# Side-chain swaps in a minibinder against NusA

The binder covers a largely hydrophobic surface, edged with charged residues, on the N-terminal domain of the bacterial transcription factor NusA. It is a helical protein of 68 residues and reaches this surface through its first and third helices. All structures and outcomes here are computed predictions about the interface, not measurements.

Target sequence: MNIDMAALHAIEADKGITVDVVVETIKSALLTAYRHTEGHEPDARIDIDRKTGVVKVIARQTDADGNLLHEWDDTPEGFGRIAATTARQVILQRLRDAENEKTYGEFAAHEATSSPE

Starting binder: SSEAEAIIAFIQIFIKLLLDDSSPKTYSKVMAKMNAFRRKVKKEGKVTEKEIEEFLDEVIKELKKEAQ

Co-folded model of the target and the binder:
Amino acid sequence: MNIDMAALHAIEADKGITVDVVVETIKSALLTAYRHTEGHEPDARIDIDRKTGVVKVIARQTDADGNLLHEWDDTPEGFGRIAATTARQVILQRLRDAENEKTYGEFAAHEATSSPE
Amino acid sequence: SSEAEAIIAFIQIFIKLLLDDSSPKTYSKVMAKMNAFRRKVKKEGKVTEKEIEEFLDEVIKELKKEAQ
Repeated sequence: MNIDMAALHAIEADKGITVDVVVETIKSALLTAYRHTEGHEPDARIDIDRKTGVVKVIARQTDADGNLLHEWDDTPEGFGRIAATTARQVILQRLRDAENEKTYGEFAAHEATSSPE
Repeated sequence: SSEAEAIIAFIQIFIKLLLDDSSPKTYSKVMAKMNAFRRKVKKEGKVTEKEIEEFLDEVIKELKKEAQ
């Protein structure tokens, strides 16, 4: 599972949306999708290699004192298909948040500030 | 506008990610839909939430057909 990192950098250069913001949105969507799988570990994160765009779900186990016992790749088989419905919900929610919270809209709207048009 | 184009570019990155394990037939079909949607938005200079929702529903339908 790969993100097209070259496309992300092109969008940042052309549209002003930062790579970090896009990556964090993708991580949030994929983590939500992972947590809907029947065998998910409660302590997991999404790892995205910023050079290659390779995506993994990294599950971890800690002891009662919070010490790390081990980590492993828990990426579900067919994760893209599993994540599709959650991706829809996250995309629509981010569009609404951009209008209300100005996370993405602030970057896209800055070009329109001070314009009389 | 640049806002509409930014939203479509973001959606395209997500769609390509969701296609990772897809068959060549499904990949081609979804990418044809994506390219048509992108051209429409570029021509109109705007896009509505309803149009995005309808497009994503079409993509999800194609991805679910591939489940075996």

Each design applies swaps to the parent, the best binder up to that point, and is compared with it.

## Asp20Ser

Predicted affinity increases greatly following Asp20Ser. At the end of helix 1, serine keeps aspartate's contact with target Met1, but the hydrogen bond moves from the Met1 backbone to that of Asn2. A small, neutral hydroxyl probably fits this backbone better than a carboxylate. This design becomes the parent.

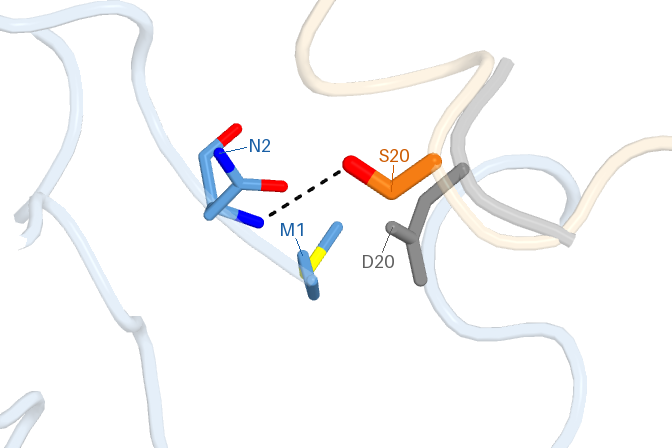
Asp20Ser beside target Met1 and Asn2, with the old side chain gray, the new one orange and target residues blue. Only one of the repeated predictions is pictured each time, with dashes for its possible hydrogen bonds; the discussion ignores those that don't recur across predictions.

## Phe10Ala + Ser20Ala

There is reason to expect that Phe10Ala + Ser20Ala makes binding much weaker. No reliable complex emerges. The swaps remove a helix 1 ring lying against target Val22, Thr25 and Ile91, and the hydroxyl bonded to target Asn2; either loss could matter. The parent stays.

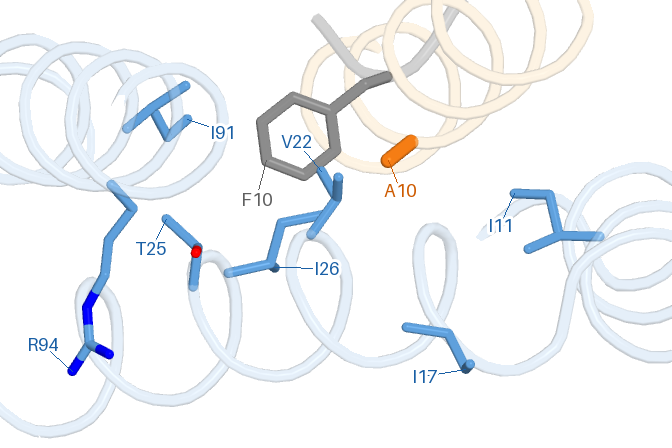
Phe10Ala near target Val22, Thr25 and Ile91.

## Leu17Ser + Asp57Trp + Ala67Gln

With Leu17Ser + Asp57Trp + Ala67Gln, the modelled hold on the target is far looser. The binder's placement becomes uncertain. Serine offers little to replace leucine's packing against target Met1, Asn2, Ile3 and Ile26, and tryptophan cannot form aspartate's salt bridge to target Arg88. The swaps are dropped.

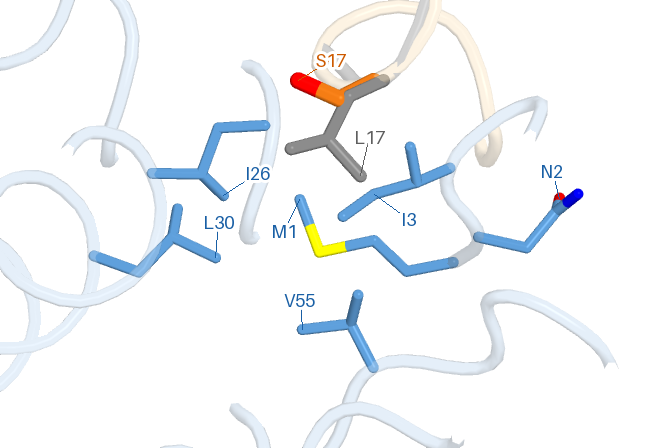
Leu17Ser, overlaid on the parent's pose, near target Met1, Ile3 and Ile26.

## Phe10Met + Leu18Val + Ala67Leu

The binder with Phe10Met + Leu18Val + Ala67Leu is predicted to bind much less avidly than the parent. Its pose shifts. Met10 trades target Thr25 and Ile91 for Ile17 and Leu95, the shorter Val18 loses target Ala83 and Ala87, and Leu67 still meets target Arg81. Helix 1 also loses target Ile26, suggesting poorer seating. None is kept.

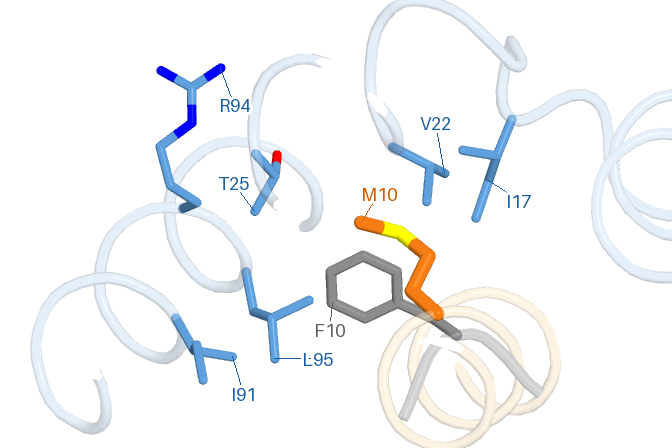
Phe10Met among target Ile17, Val22, Thr25, Ile91 and Leu95.

## Ala6Asp + Leu56Ile

Computed affinity decreases sharply following Ala6Asp + Leu56Ile. Asp6 adds a salt bridge to target Lys15, and Ile56 retains target Arg88 and Ile91. However, binder Glu49 and Glu53 lose packing against target Arg96 and Arg88, respectively. Isoleucine's branching may disturb helix 3, or a charge may sit poorly beside target Ile17. The parent stands.

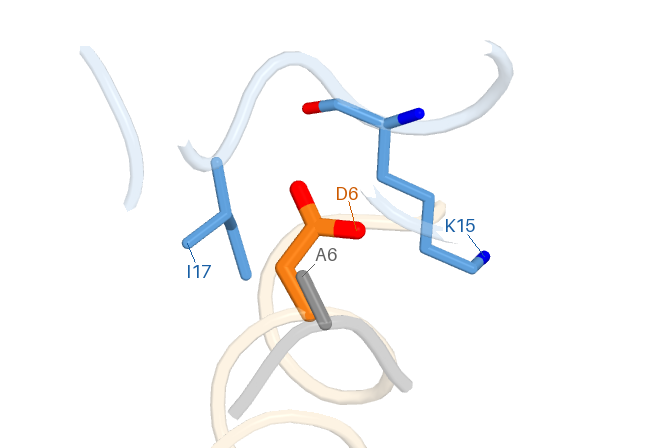
Ala6Asp beside target Lys15 and Ile17.

## Phe10Met + Lys16Arg + Ile60Thr

Phe10Met + Lys16Arg + Ile60Thr is expected to make binding much weaker. The complex has no dependable pose. Besides removing the Phe10 ring, the swaps alter the binder's salt-bridge partner for target Asp4 and put a polar group where isoleucine meets target Ala84 and Arg88. Their effects cannot be separated, and all are discarded.

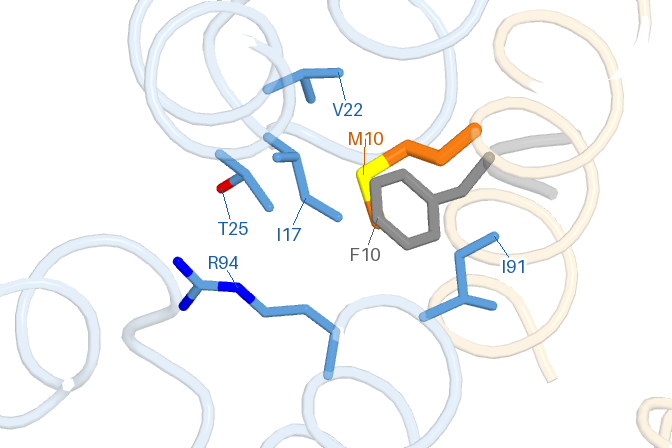
Phe10Met near target Val22, Thr25 and Ile91.

## Phe14Leu + Ala67Met

Phe14Leu + Ala67Met loosens the predicted hold. Phe14 spans target Thr25, Ile26, Ala29, Ala87 and Ile91, whereas leucine reaches only Ile91. Met67 stays against target Arg81. Binder Ile7, Phe10 and Ile11 also lose contacts, which may outweigh a new hydrogen bond from binder Lys64 to target Thr85. The parent is unchanged.

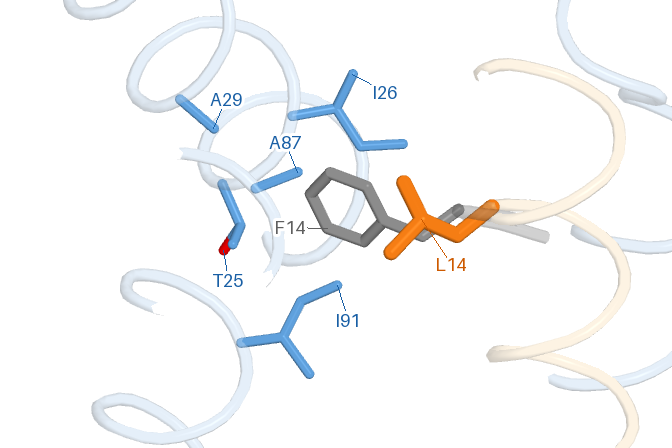
Phe14Leu among target Thr25, Ile26, Ala29, Ala87 and Ile91.

## Glu3Arg + Ile52Val

The binder with Glu3Arg + Ile52Val should, by prediction, bind more avidly than the parent. Glu3 has no stable partner, while arginine reaches target Ala98 and hydrogen-bonds to its backbone. In helix 3, Val52 keeps target Leu95 and adds Leu92. Either gain could be responsible, and both swaps carry forward.

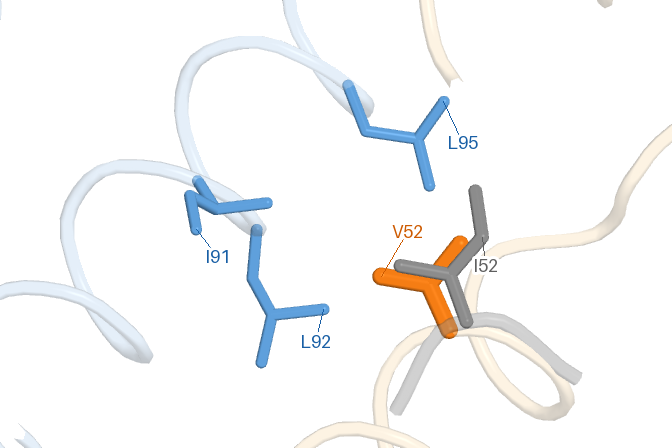
Ile52Val beside target Ile91, Leu92 and Leu95.

## Phe14Tyr + Ser20Asp

Modelled affinity falls steeply following Phe14Tyr + Ser20Asp. Tyrosine keeps phenylalanine's partners but brings a hydroxyl into nonpolar surroundings. Asp20 returns to the target Met1 backbone, undoing the earlier favorable swap, so it probably contributes. Binder Leu17 and Leu18 also lose packing. Neither swap is retained.

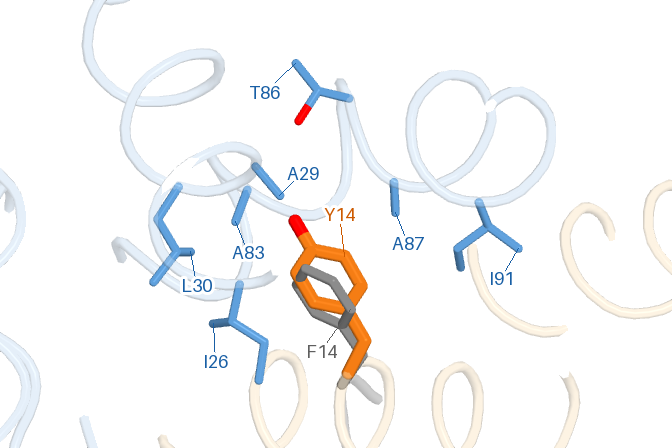
Phe14Tyr among target Ile26, Ala29, Ala87 and Ile91.

## Phe14Trp + Leu17Thr + Leu18Ser

Much weaker binding is expected from Phe14Trp + Leu17Thr + Leu18Ser. Trp14 gains target Leu30 and Ala83 but loses Ile91. Thr17 gives up target Asn2 and Ile26, and Ser18 only grazes target Gly80, Ala83 and Ala84. A larger ring apparently cannot offset two leucines turned small and polar. The parent remains.

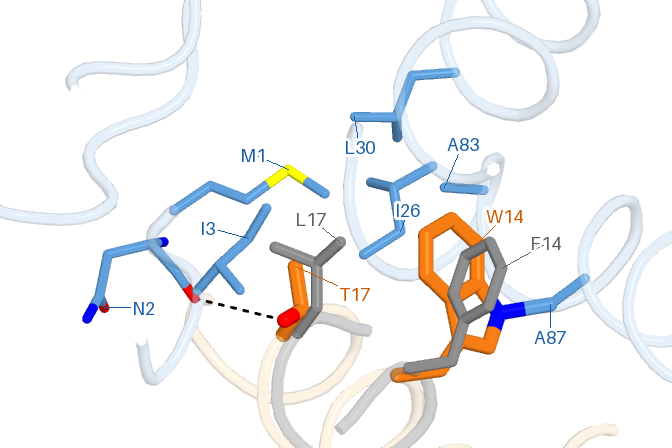
Phe14Trp and Leu17Thr near target Met1, Ile3, Ile26, Leu30 and Ala87.

## Ser2Gln + Ala9Trp + Asp57Glu

With Ser2Gln + Ala9Trp + Asp57Glu, the computed hold is looser. Position 2 remains marginal, tryptophan meets only target Ile11, as alanine does, and Glu57 preserves the salt bridge to target Arg88. Binder Leu17 loses target Ile26, but the contacts otherwise explain little. The design is set aside.

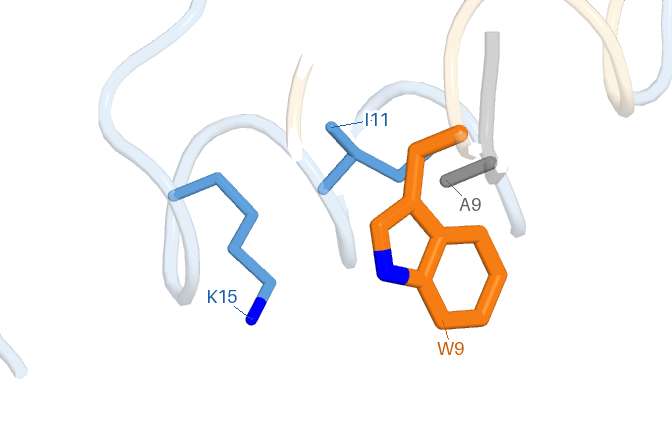
Ala9Trp beside target Ile11 and Lys15.

## Phe14His + Lys16Arg + Leu56Ile

The binder with Phe14His + Lys16Arg + Leu56Ile is expected to bind far less avidly. No trustworthy pose results. Polar histidine plausibly suits target Ile26, Ala29, Ala87 and Ile91 poorly, although both other swaps also appear in earlier unfavorable designs. The parent stays.

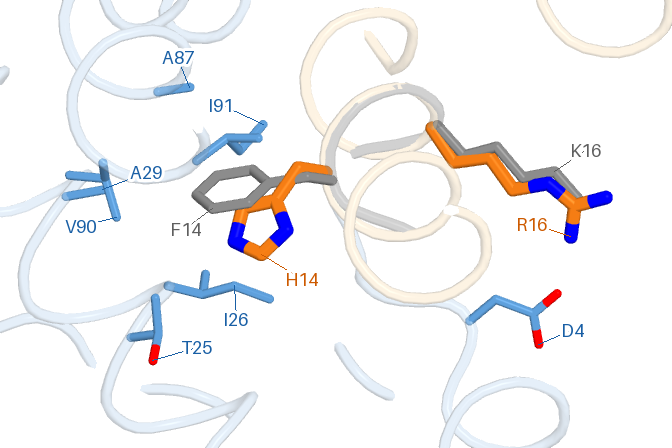
Phe14His and Lys16Arg, overlaid on the parent's pose, near target Asp4, Ile26 and Ile91.

## Arg38Lys + Glu49Leu

Predicted affinity is roughly maintained following Arg38Lys + Glu49Leu. Position 38, in helix 2, has no lasting target contact either way. Leu49 keeps the packing against target Leu95 and Arg96, but sheds both a salt bridge to Arg96 and a repulsion from Glu99, effects that may cancel. The parent is retained.

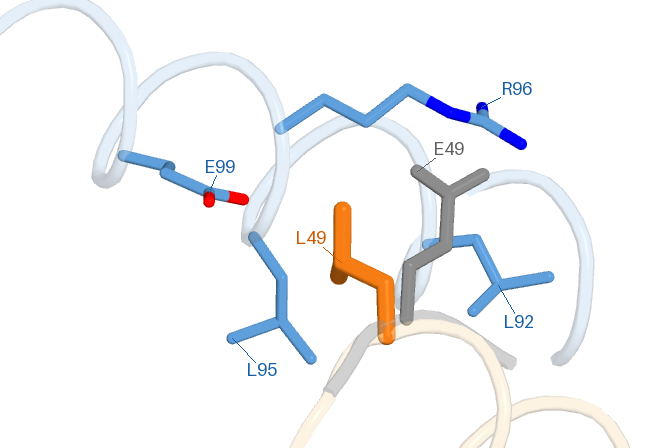
Glu49Leu beside target Leu95, Arg96 and Glu99.

## Phe14Ile + Leu17Val + Glu49Leu

There is reason to expect stronger binding from Phe14Ile + Leu17Val + Glu49Leu. Ile14 keeps target Ile91 and gains Thr25 while losing Ile26, Ala29 and Ala87. Val17 retains only target Met1 and Ile3. Leu49 behaves as in the preceding, neutral design, which points toward the helix 1 pair, though their reduced contacts do not explain the gain. All three enter the parent.

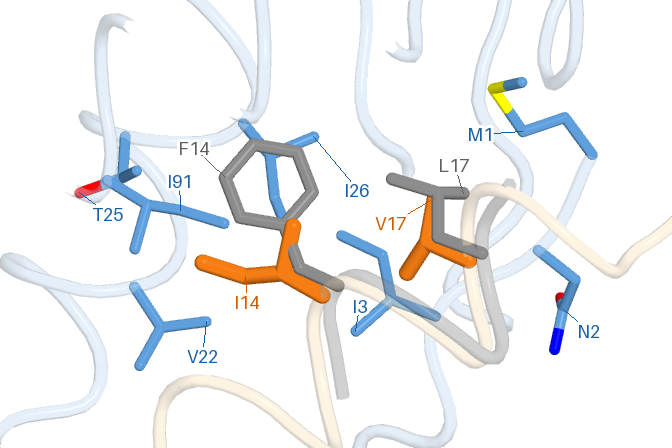
Leu17Val and Phe14Ile near target Met1, Ile3, Thr25, Ile26 and Ile91.

## Ile13Pro + Ile60Val

Ile13Pro + Ile60Val tightens the modelled hold. Pro13 keeps target Leu8 and Ile11 and adds Val22, while Val60 adds target Thr85 to Ala84 and Arg88. Proline usually disrupts helices, but here a local adjustment may help, since binder Phe10 gains target Val21 and binder Ile14 gains Ile26. Despite some losses elsewhere, this becomes the parent.

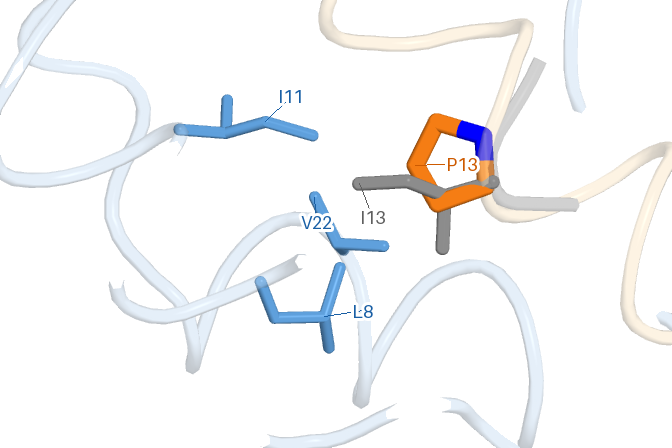
Ile13Pro against target Leu8, Ile11 and Val22.

## Arg3Tyr + Leu56Ala

The binder with Arg3Tyr + Leu56Ala is predicted to bind much less avidly. Tyrosine lies against target Tyr104, as arginine does in this parent, but lacks its charge. Ala56 keeps target Arg88 and loses Ile91 and Leu92, probably leaving a hydrophobic gap under helix 3. Both swaps are dropped.

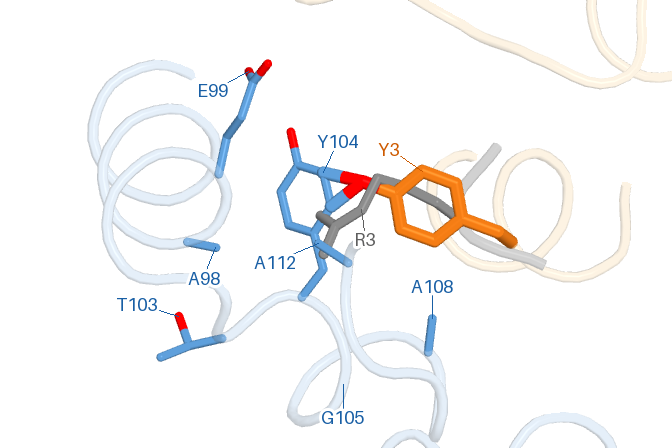
Arg3Tyr near target Ala98, Glu99 and Tyr104.

## Arg3Phe + Leu18Thr

Computed affinity decreases greatly following Arg3Phe + Leu18Thr. The binder cannot be placed reliably. Position 3 again loses its charge, and threonine is shorter and more polar than the leucine covering target Gly80 and Ala87. Either could be the cause, and the parent stands.

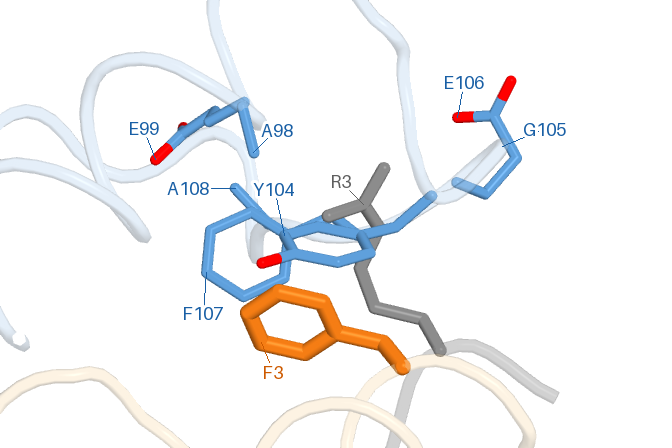
Arg3Phe, overlaid on the parent's pose, near target Ala98, Glu99 and Tyr104.

## Ile8Val + Glu66Asp + Ala67Pro

Ile8Val + Glu66Asp + Ala67Pro is expected to make binding stronger. Position 8 remains without a regular partner, and Pro67, like alanine, only brushes target Arg81. Binder Asp66 and Gln68 now form backbone hydrogen bonds with Arg81, perhaps because proline stiffens the tail, and binder Ile11 regains target Ile91. All three swaps are kept.

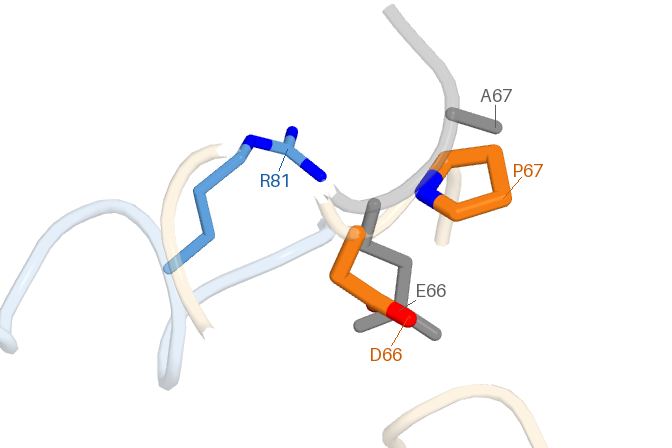
Glu66Asp and Ala67Pro beside target Arg81.

## The resulting binder

The Ile8Val + Glu66Asp + Ala67Pro design is the best overall, with a confidently modelled interface and far stronger predicted binding than the start. It also inherits Glu3Arg, Ile13Pro, Phe14Ile, Leu17Val, Asp20Ser, Glu49Leu, Ile52Val and Ile60Val.

Final binder: SSRAEAIVAFIQPIIKVLLSDSSPKTYSKVMAKMNAFRRKVKKEGKVTLKEVEEFLDEVVKELKKDPQ

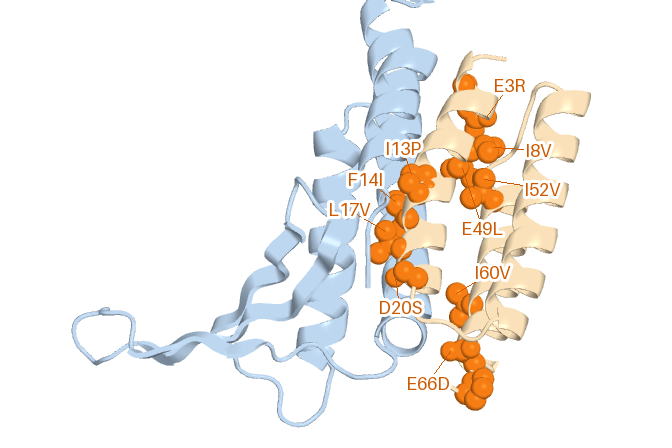
The final complex, with the target pale blue, the binder pale orange and side chains that differ from the start as orange spheres.

## What the target wants

The predictions favor a nonpolar face on helix 1. Binder Phe10 covers target Val21, Thr25 and Leu95, Ile14 meets Ile26 and Ile91, and Leu18 lies over Gly80 and Ala87. Compact Pro13 and Val17 suit target Leu8 and Ile3, respectively. On helix 3, the preference is for Leu56 against target Ile91 and Leu92, and Val60 against Ala84.

Polar contacts are favored at the rim. Binder Ser20 bonds to the target Asn2 backbone, Arg3 pairs with target Glu99, Glu53 and Asp57 pair with target Arg88, and the tail engages target Arg81. Ser20 is the only swap tested alone, so the other preferences are less certain.

The predictions argue against replacing binder Phe10, Leu18 or Leu56, against polar side chains at 14, 17, 18 or 60, and against aromatic rings at 3 or aspartate at 20. Added bulk is no dependable gain, whereas several smaller nonpolar side chains appear in the favored designs.